# Design review: a minibinder for TnpB

The target was the IS66 family insertion sequence element accessory protein TnpB, from Pseudomonadota.

Target sequence: MFGPPPGTRVYLACGATDMRKGFDGLAAQVQTVLSQDPYSGAVFCFRGRRGDLLKILVWDGQGLVLVAKRLEKGRFVWPQATGGVVSLTPAMLSMLLEGIDWRMPAWTARPEVVG

Starting binder sequence: DKDDEILAIEIEWDKDGNVTIYFYTKKGKHLIFQGKPKDKVVEFANYIAEIRVVNDHLEIHIRPKKQ

This is the structural model for those sequences.
């Protein structure tokens, strides 16, 4: 399965986030700054000040998953309070989340799908 | 107004290809766009948000209103 299920809410936190934050720090930011539930299954995306580091926090029903991607060249295009351009591609989000098993644990069989 | 600062952008896609976009401020969340992706210009507080469909992705261009 690639990408989050249809109906998944994706939040892009505008501006820079302190990338020293881990699971608990980012979850607290979701609660206190965005007034959202970090355990809702929504996908929360954060970019660092230098622009080369992206962190994604998501509750998968069993635990918080934290994905980090650092660009070797360039910066993520990111929304800011003073304006900017945001490029929203499901393919980009899918690539970042590829390999995460959204259908969790051993007691849940993966659907057999051809194609 | 600082309470109109955009803190986050919330996006949801459904299985039918509809997209819902909110801007999130201290005053709460505000609907910007709902429906099939298409080019559209939306005013929000002191901002102009331009939604553009580019190839296979959606761009949101945000700029302050002119005075």
């Amino acid at each position: 399965m690639f990408g989050p299920p249809p109906g998944t809410r994706v939040y892009l936190a505008c501006g820079a986030t302190d990338m020293r934050k881990g699971f608990d720090g980012l979850a607290a930011q979701v609660q206190t700054v965005l007034s959202q539930d970090p355990y809702s299954g929504a996908v929360f995306c954060f970019r660092g000040r230098r622009g080369d580091l992206l962190k994604i926090l998501v509750w998968d029903g069993q635990g918080l998953v934290l994905v980090a991607k650092r660009l070797e060249k360039g910066r993520f295009v990111w929304p800011q309070a003073t304006g900017g351009v945001v490029s929203l591609t499901p393919a980009m989000l899918s690539m970042l989340l590829e390999g995460i098993d959204w259908r969790m644990p051993a007691w849940t069989a993966r659907p057999e799908v051809v194609g | 107004d600082k309470d109109d600062e955009i803190l986050a952008i919330e996006i949801e896609w459904d299985k039918d290809g509809n997209v819902t976009i909110y801007f999130y401020t201290k005053k709460g969340k505000h609907l910007i766009f709902q429906g099939k992706p298409k080019d559209k210009v939306v005013e929000f507080a002191n901002y102009i948000a331009e939604i553009r469909v580019v190839n296979d992705h959606l761009e949101i261009h945000i700029r302050p209103k002119k005075q």

None of these binders was made or assayed, so all structures and binding effects are predictions.

## Trial 1: Glu12→Val and Ile60→Leu

The Glu12→Val, Ile60→Leu variant was predicted to be far better able to bind than the starting design, and became the incumbent. In the binder's first strand, Val12 lay against target Gly7 and Arg9, as glutamate had. In the sixth strand, Leu60 kept the backbone hydrogen bond to target Val86 while its packing shifted from target Leu88 to Val86. Valine's preference for strands or leucine's different branching may have helped, but their effects were not separated.

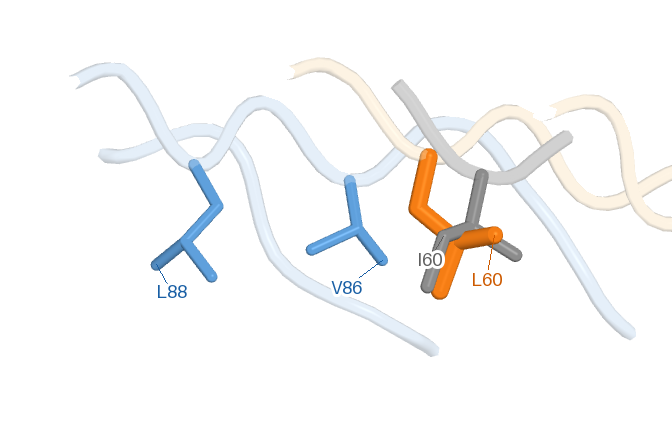
Binder Ile60→Leu beside target Val86 and Leu88, with the old side chain gray, the new one orange and target residues blue. The close-ups each come from a single predicted structure, whose polar contacts are dashed; the discussion ignores those that don't recur across predictions.

## Trial 2: Leu7→Tyr and Pro64→Lys

Leu7→Tyr with Pro64→Lys was predicted to enhance affinity over the incumbent, and both were carried forward. First-strand Tyr7 retained the backbone bond to target Cys14 and reached target Leu34, which binder Ala8 stopped touching. Sixth-strand Lys64 rested on target Thr82, whereas proline had made no lasting contact. Either new contact could have contributed, as could removing proline, which generally suits strands poorly.

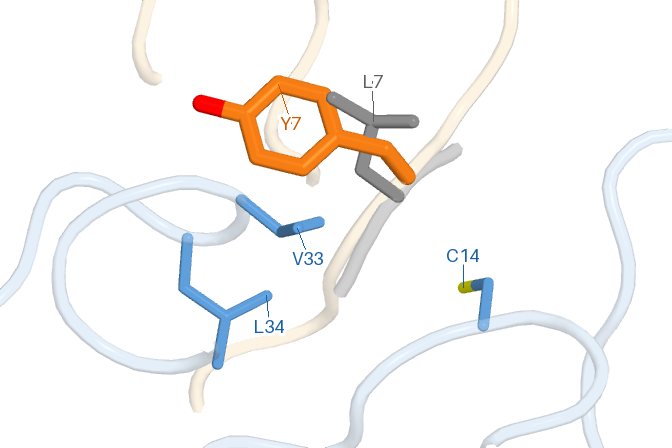
Binder Leu7→Tyr with target Cys14, Val33 and Leu34.

## Trial 3: Tyr7→Gly and Leu60→Ile

The computed verdict on Tyr7→Gly with Leu60→Ile was greatly reduced binding, so the incumbent stood. Both positions kept their backbone bonds, but Gly7 had no side chain to lay against target Leu34. Ile60 touched target Val86 alone, where the incumbent's leucine also reached Leu88. Elsewhere, binder Lys64 left target Thr82. Thinner packing and glycine's flexibility plausibly outweighed new hydrogen bonds to target Ala81 and Ser87.

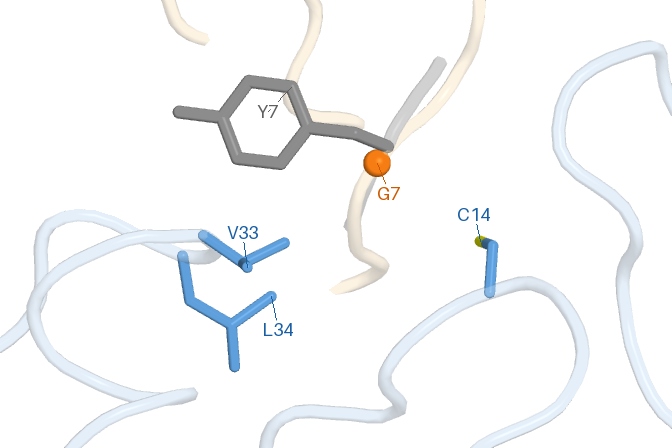
Binder Tyr7→Gly with target Cys14, Val33 and Leu34.

## Trial 4: Tyr24→Ile and His57→Ser

The Tyr24→Ile, His57→Ser variant was modelled as a stronger binder than the incumbent and replaced it. Second-strand Tyr24 had leaned on target Tyr11, while Ile24 found no consistent partner in this model. Sixth-strand Ser57 only grazed target Thr89, against which histidine had packed. These reduced contacts did not explain the gain, although isoleucine may have favored the binder's own strand.

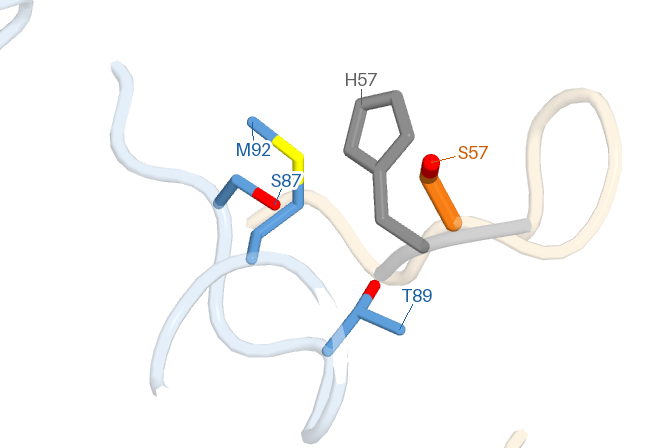
Binder His57→Ser near target Ser87, Thr89 and Met92.

## Trial 5: Ile9→Trp and Ile11→Glu

Carrying Ile9→Trp and Ile11→Glu, the binder was expected to bind far worse than the incumbent, and neither was kept. Both first-strand isoleucines had combined backbone pairing with nonpolar packing, Ile9 against target Cys14 and Pro79, and Ile11 against target Leu12 and Leu88. The variant could not be placed reliably, leaving its contacts unknown. Added bulk, a charge among leucines, or both may have been responsible.

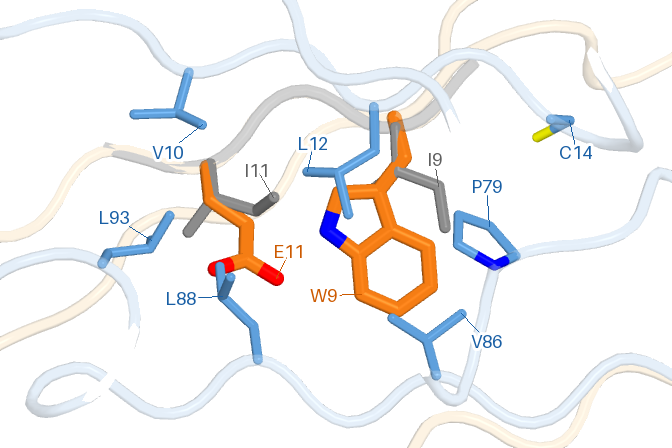
Binder Ile9→Trp and Ile11→Glu among target residues including Leu12, Cys14, Pro79 and Leu88.

## Trial 6: Trp13→Ile and Leu60→Ile

With Trp13→Ile and Leu60→Ile in place, predicted binding fell far short of the incumbent's, and the pair was dropped. First-strand Trp13 had covered target Leu88, Thr89 and Pro90 and hydrogen-bonded to the Leu88 backbone. Ile13, lacking the broad ring and its donor, met target Leu93 instead. Ile60 kept its backbone bond but lost the packing against target Val86 and Leu88. Either loss could have mattered.

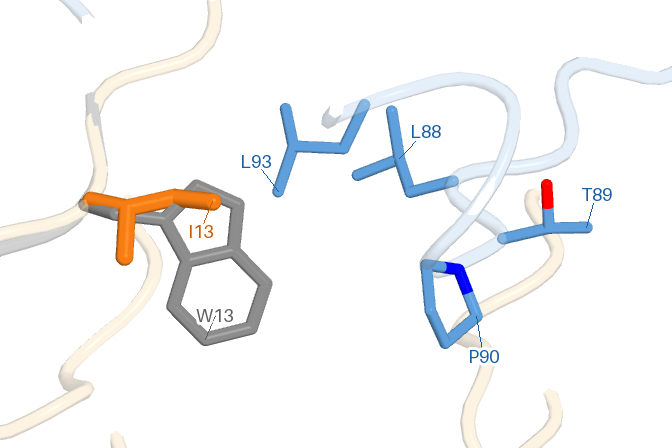
Binder Trp13→Ile with target Leu88, Thr89, Pro90 and Leu93.

## Trial 7: Leu58→His and Arg63→Gln

The Leu58→His, Arg63→Gln variant was predicted to be about as able to bind as the incumbent, which stayed. In the sixth strand, His58 preserved the backbone bond and packing with target Leu88, and exchanged a hydrogen bond to target Thr89 for packing. Binder residue 63 merely brushed target Thr82 in either form. Both positions seemed to tolerate these polar replacements.

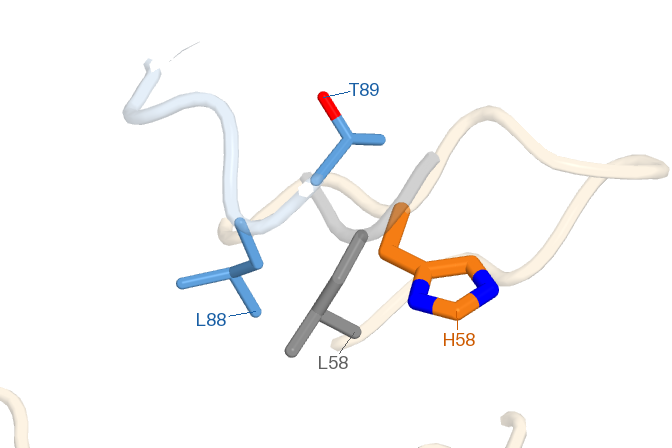
Binder Leu58→His beside target Leu88 and Thr89.

## Trial 8: Arg63→Tyr and Lys64→Pro

Arg63→Tyr with Lys64→Pro was predicted to reduce affinity relative to the incumbent and was set aside. Tyr63 lost arginine's glancing contact, and Pro64 scarcely reached target Thr82, where lysine had rested. Target Leu34 also passed from binder Tyr7 to Ala8. Since position 63 had accepted glutamine, proline in the strand was the likelier cause, though tyrosine was not cleared.

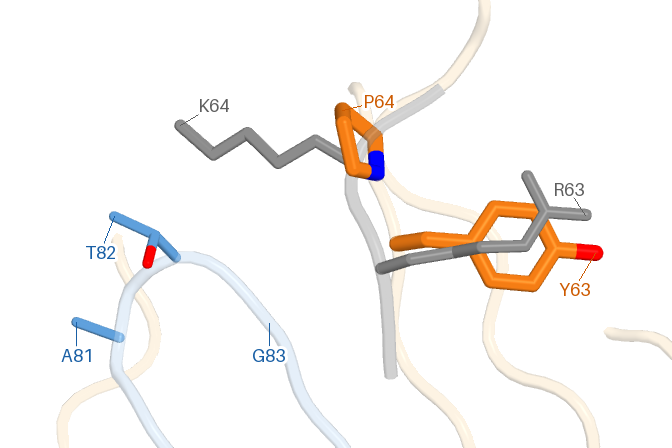
Binder Lys64→Pro and Arg63→Tyr near target Ala81, Thr82 and Gly83.

## Trial 9: Glu10→Phe and Leu58→Tyr

The modelled verdict on Glu10→Phe with Leu58→Tyr was sharply reduced binding, and the incumbent remained. First-strand Phe10 still lay against target Arg9 and Tyr11, but gave up glutamate's hydrogen bond to Tyr11 and its negative charge beside the arginine. Tyr58 stayed paired with target Leu88 and added a hydrogen bond to its backbone. The contacts pointed toward the loss of Glu10, without excluding crowding by Tyr58.

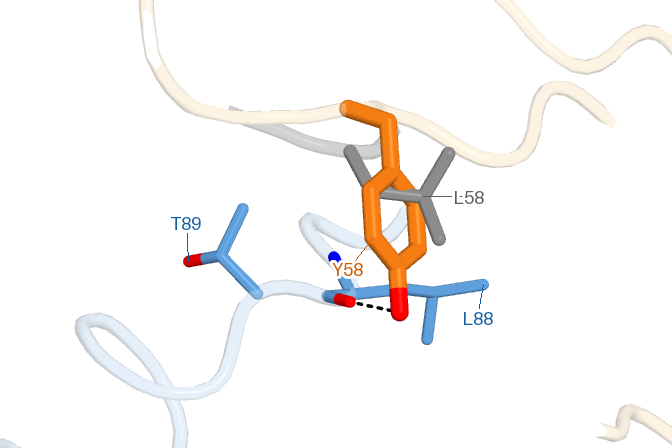
Binder Leu58→Tyr beside target Leu88 and Thr89.

## Trial 10: Tyr47→Met

The Tyr47→Met variant was computed to be roughly equivalent to the incumbent as a binder and was not adopted. Fifth-strand Tyr47 had touched target Ala81 and hydrogen-bonded to its backbone, whereas methionine, with no hydroxyl, settled on target Thr82. Among other shifts, binder Ile6 gained a backbone bond to target Ala81 and packing against Cys14, which may have compensated.

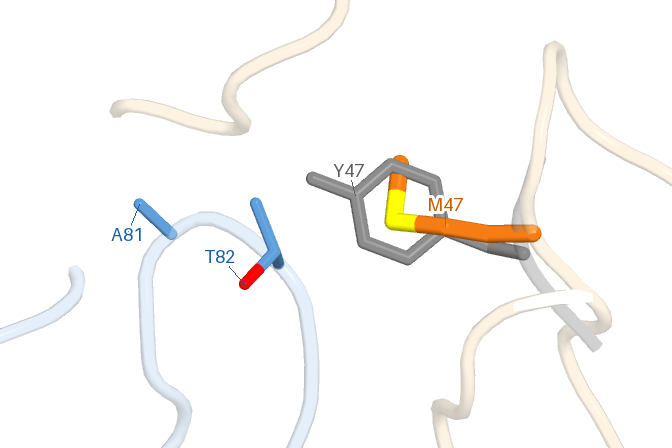
Binder Tyr47→Met with target Ala81 and Thr82.

## Trial 11: Ile6→Asp and Ile62→Asp

Carrying Ile6→Asp and Ile62→Asp, the binder was predicted to bind far worse than the incumbent, and both were discarded. Ile6, in a binder loop, had only skimmed target Cys14 and Ala81. Sixth-strand Ile62 had covered target Gly83 and paired with the Gly84 backbone. No dependable bound arrangement emerged for the variant. Aspartate's charge and poor fit to strands offered a possible explanation, particularly at position 62.

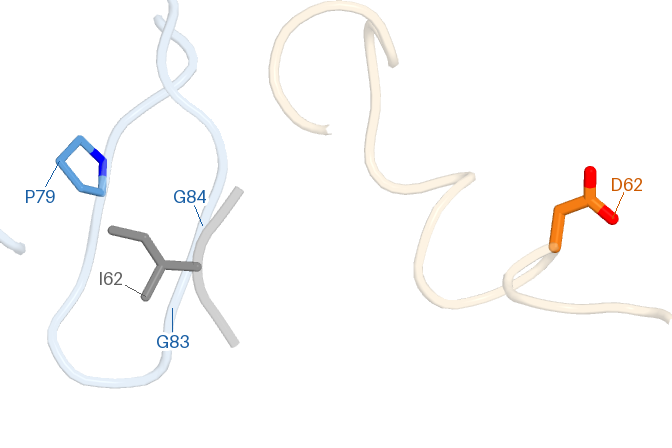
Binder Ile62→Asp, laid onto the earlier design's pose, with target Pro79, Gly83 and Gly84.

## Trial 12: Lys15→Phe and Ile21→Val

With Lys15→Phe and Ile21→Val in place, the binder appeared to match the incumbent in predicted affinity, and neither was retained. Phe15, in a binder loop, sat against target Pro6 just as lysine had, so the ring found no additional partner. In the second strand, the shorter Val21 nearly lost touch with target Leu88. Both effects may have been small, or they may have cancelled.

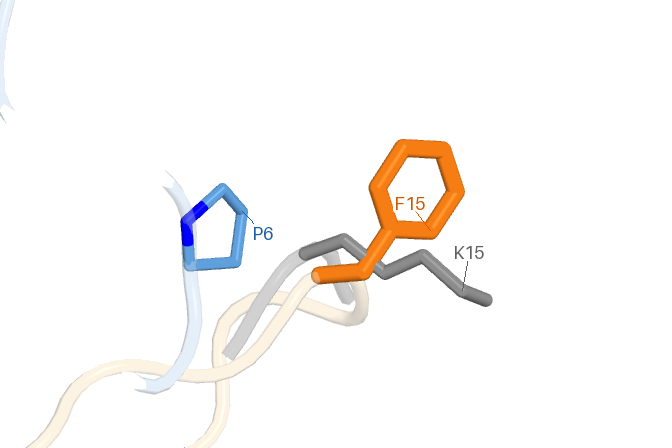
Binder Lys15→Phe beside target Pro6.

## Trial 13: Ile9→Trp

Ile9→Trp alone was predicted to leave the binder less able to bind, so the incumbent held. Trp9 kept isoleucine's contacts and extended to target Val86 and Leu88, but binder Leu60 lost its packing against Val86, and binder Lys64 left target Thr82. The ring apparently competed for occupied space. The milder penalty than in trial 5 suggested that Ile11→Glu had done additional harm there.

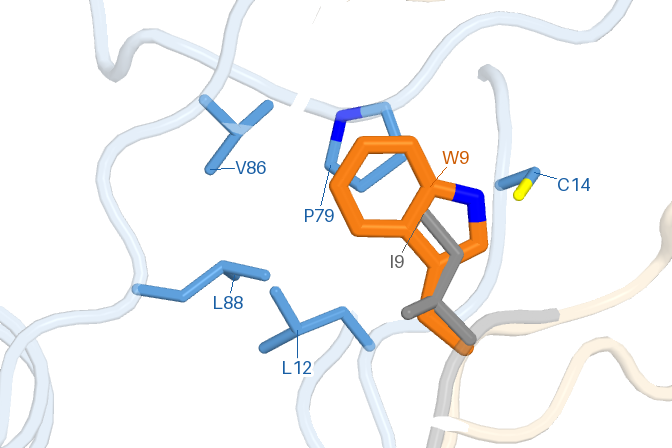
Binder Ile9→Trp with target Leu12, Cys14, Pro79, Val86 and Leu88.

## Trial 14: Tyr7→Leu

Tyr7→Leu, restoring the starting residue, was predicted to enhance affinity and gave the new incumbent. Leu7 kept the backbone bond to target Cys14 but surrendered tyrosine's hydrogen bond to target Val33 and its packing against Val33 and Leu34. Binder Ala8 regained target Leu34, while binder Lys64 left target Thr82. The contacts did not readily explain the improvement, but the result suggested that trial 2 had owed its gain to Pro64→Lys.

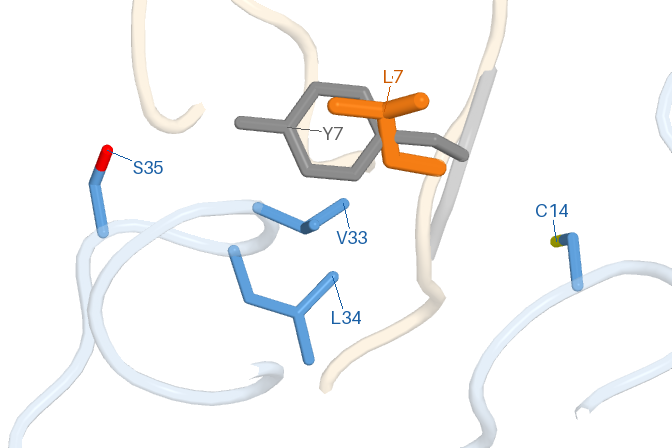
Binder Tyr7→Leu with target Cys14, Val33, Leu34 and Ser35.

## Trial 15: Val12→Thr and Asp14→Met

The computed verdict on Val12→Thr with Asp14→Met was essentially unchanged binding, and the incumbent stayed. In the first strand, Thr12 held target Gly7 but let go of Arg9. Met14 settled against target Gly7, which aspartate had only brushed. Threonine shares valine's branched shape and strand preference, which may explain the tolerance.

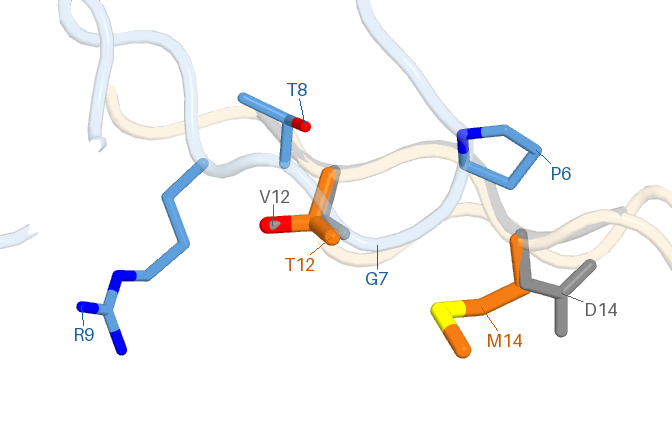
Binder Val12→Thr and Asp14→Met along target Pro6, Gly7, Thr8 and Arg9.

## Trial 16: Trp13→Glu and His61→Lys

The Trp13→Glu, His61→Lys variant was modelled as a weaker binder than the incumbent and was not kept. Glu13 maintained the backbone bond to target Gly7 and contact with Pro90, but lost target Thr89 and the hydrogen bond to Leu88. Sixth-strand Lys61 lay against target Val85 as histidine had. Removal of the indole therefore seemed the likelier cause, consistent with trial 6.

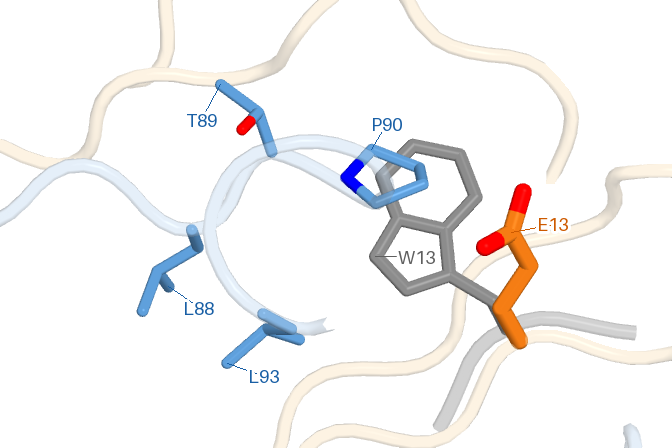
Binder Trp13→Glu with target Leu88, Thr89, Pro90 and Leu93.

## Trial 17: Ile9→Leu and Leu60→Tyr

Carrying Ile9→Leu and Leu60→Tyr, the binder was expected to bind worse than the incumbent, which remained. Leu9 still touched target Pro79 but no longer Cys14. Tyr60 reached target Pro79 and hydrogen-bonded to the Gln80 backbone, giving up packing against target Leu88 and backbone pairing with Val86. Binder Ile62 also lost its bond to target Gly84, suggesting that the larger ring had disturbed the sixth strand.

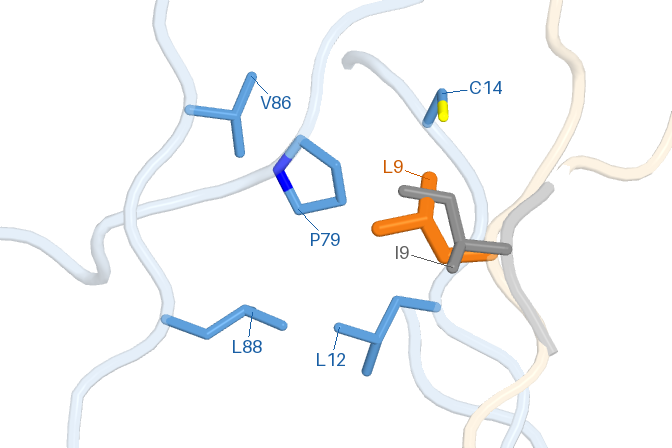
Binder Ile9→Leu with target Leu12, Cys14, Pro79, Val86 and Leu88.

## Trial 18: Leu60→Phe and His61→Tyr

With Leu60→Phe and His61→Tyr in place, the binder was predicted to underperform the incumbent by a wide margin, and both were rejected. Phe60 made its backbone bond with target Leu88 instead of Val86 and lost the packing against Val86. Tyr61 stayed on target Val85, but binder Ile62 left target Gly83. An aromatic residue at position 60 again coincided with altered strand pairing, though its effect was not isolated.

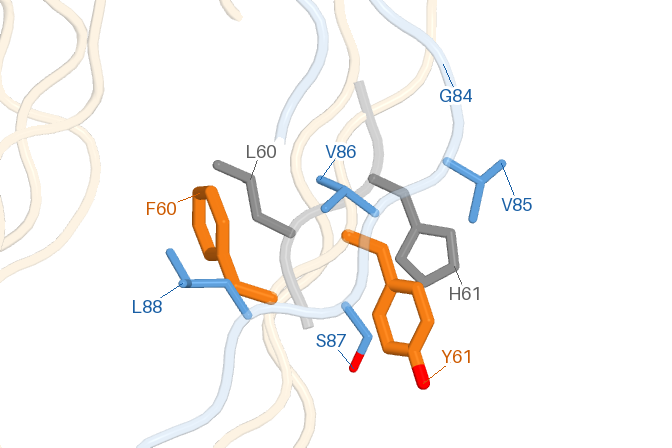
Binder Leu60→Phe and His61→Tyr along target Gly84 through Leu88.

## The final design

The best design overall came from trial 14 and was predicted to bind far better than the start. It carried Glu12→Val, Tyr24→Ile, His57→Ser, Ile60→Leu and Pro64→Lys.

Final binder sequence: DKDDEILAIEIVWDKDGNVTIYFITKKGKHLIFQGKPKDKVVEFANYIAEIRVVNDSLELHIRKKKQ

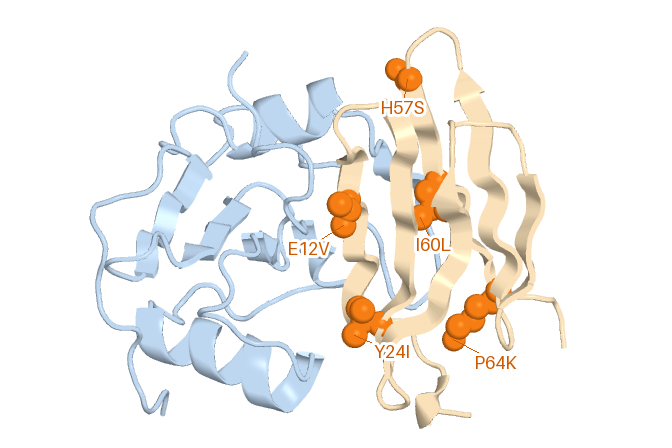
The final complex, with the target pale blue, the binder pale orange and side chains that differ from the start as orange spheres.

## What the target wants from a binder

The predictions favored backbone pairing along both the first and sixth binder strands. Binder positions 7, 9, 11 and 13 bonded to target Cys14, Leu12, Val10 and Gly7, while positions 58, 60 and 62 bonded to target Leu88, Val86 and Gly84.

On that frame, they favored medium-sized aliphatic side chains at binder Leu7, Ile9, Ile11, Leu60 and Ile62. They also favored binder Trp13 against target Thr89 and Pro90, binder Glu10 beside target Arg9 and Tyr11, and a small branched residue at binder position 12. Binder Ile24, Ser57 and Lys64 accompanied gains that contacts did not fully explain, and positions 14, 15, 21, 47, 58 and 63 each tolerated a replacement.

The predictions disfavored variants with acidic residues at binder positions 6, 11, 13 or 62, glycine at 7, tryptophan at 9, proline at 64, or isoleucine or an aromatic ring at 60. Most of that evidence came from paired substitutions, so individual blame remained uncertain. Where positions 7 and 9 were varied alone, the larger aromatic residue touched more of the target yet gave weaker predicted binding.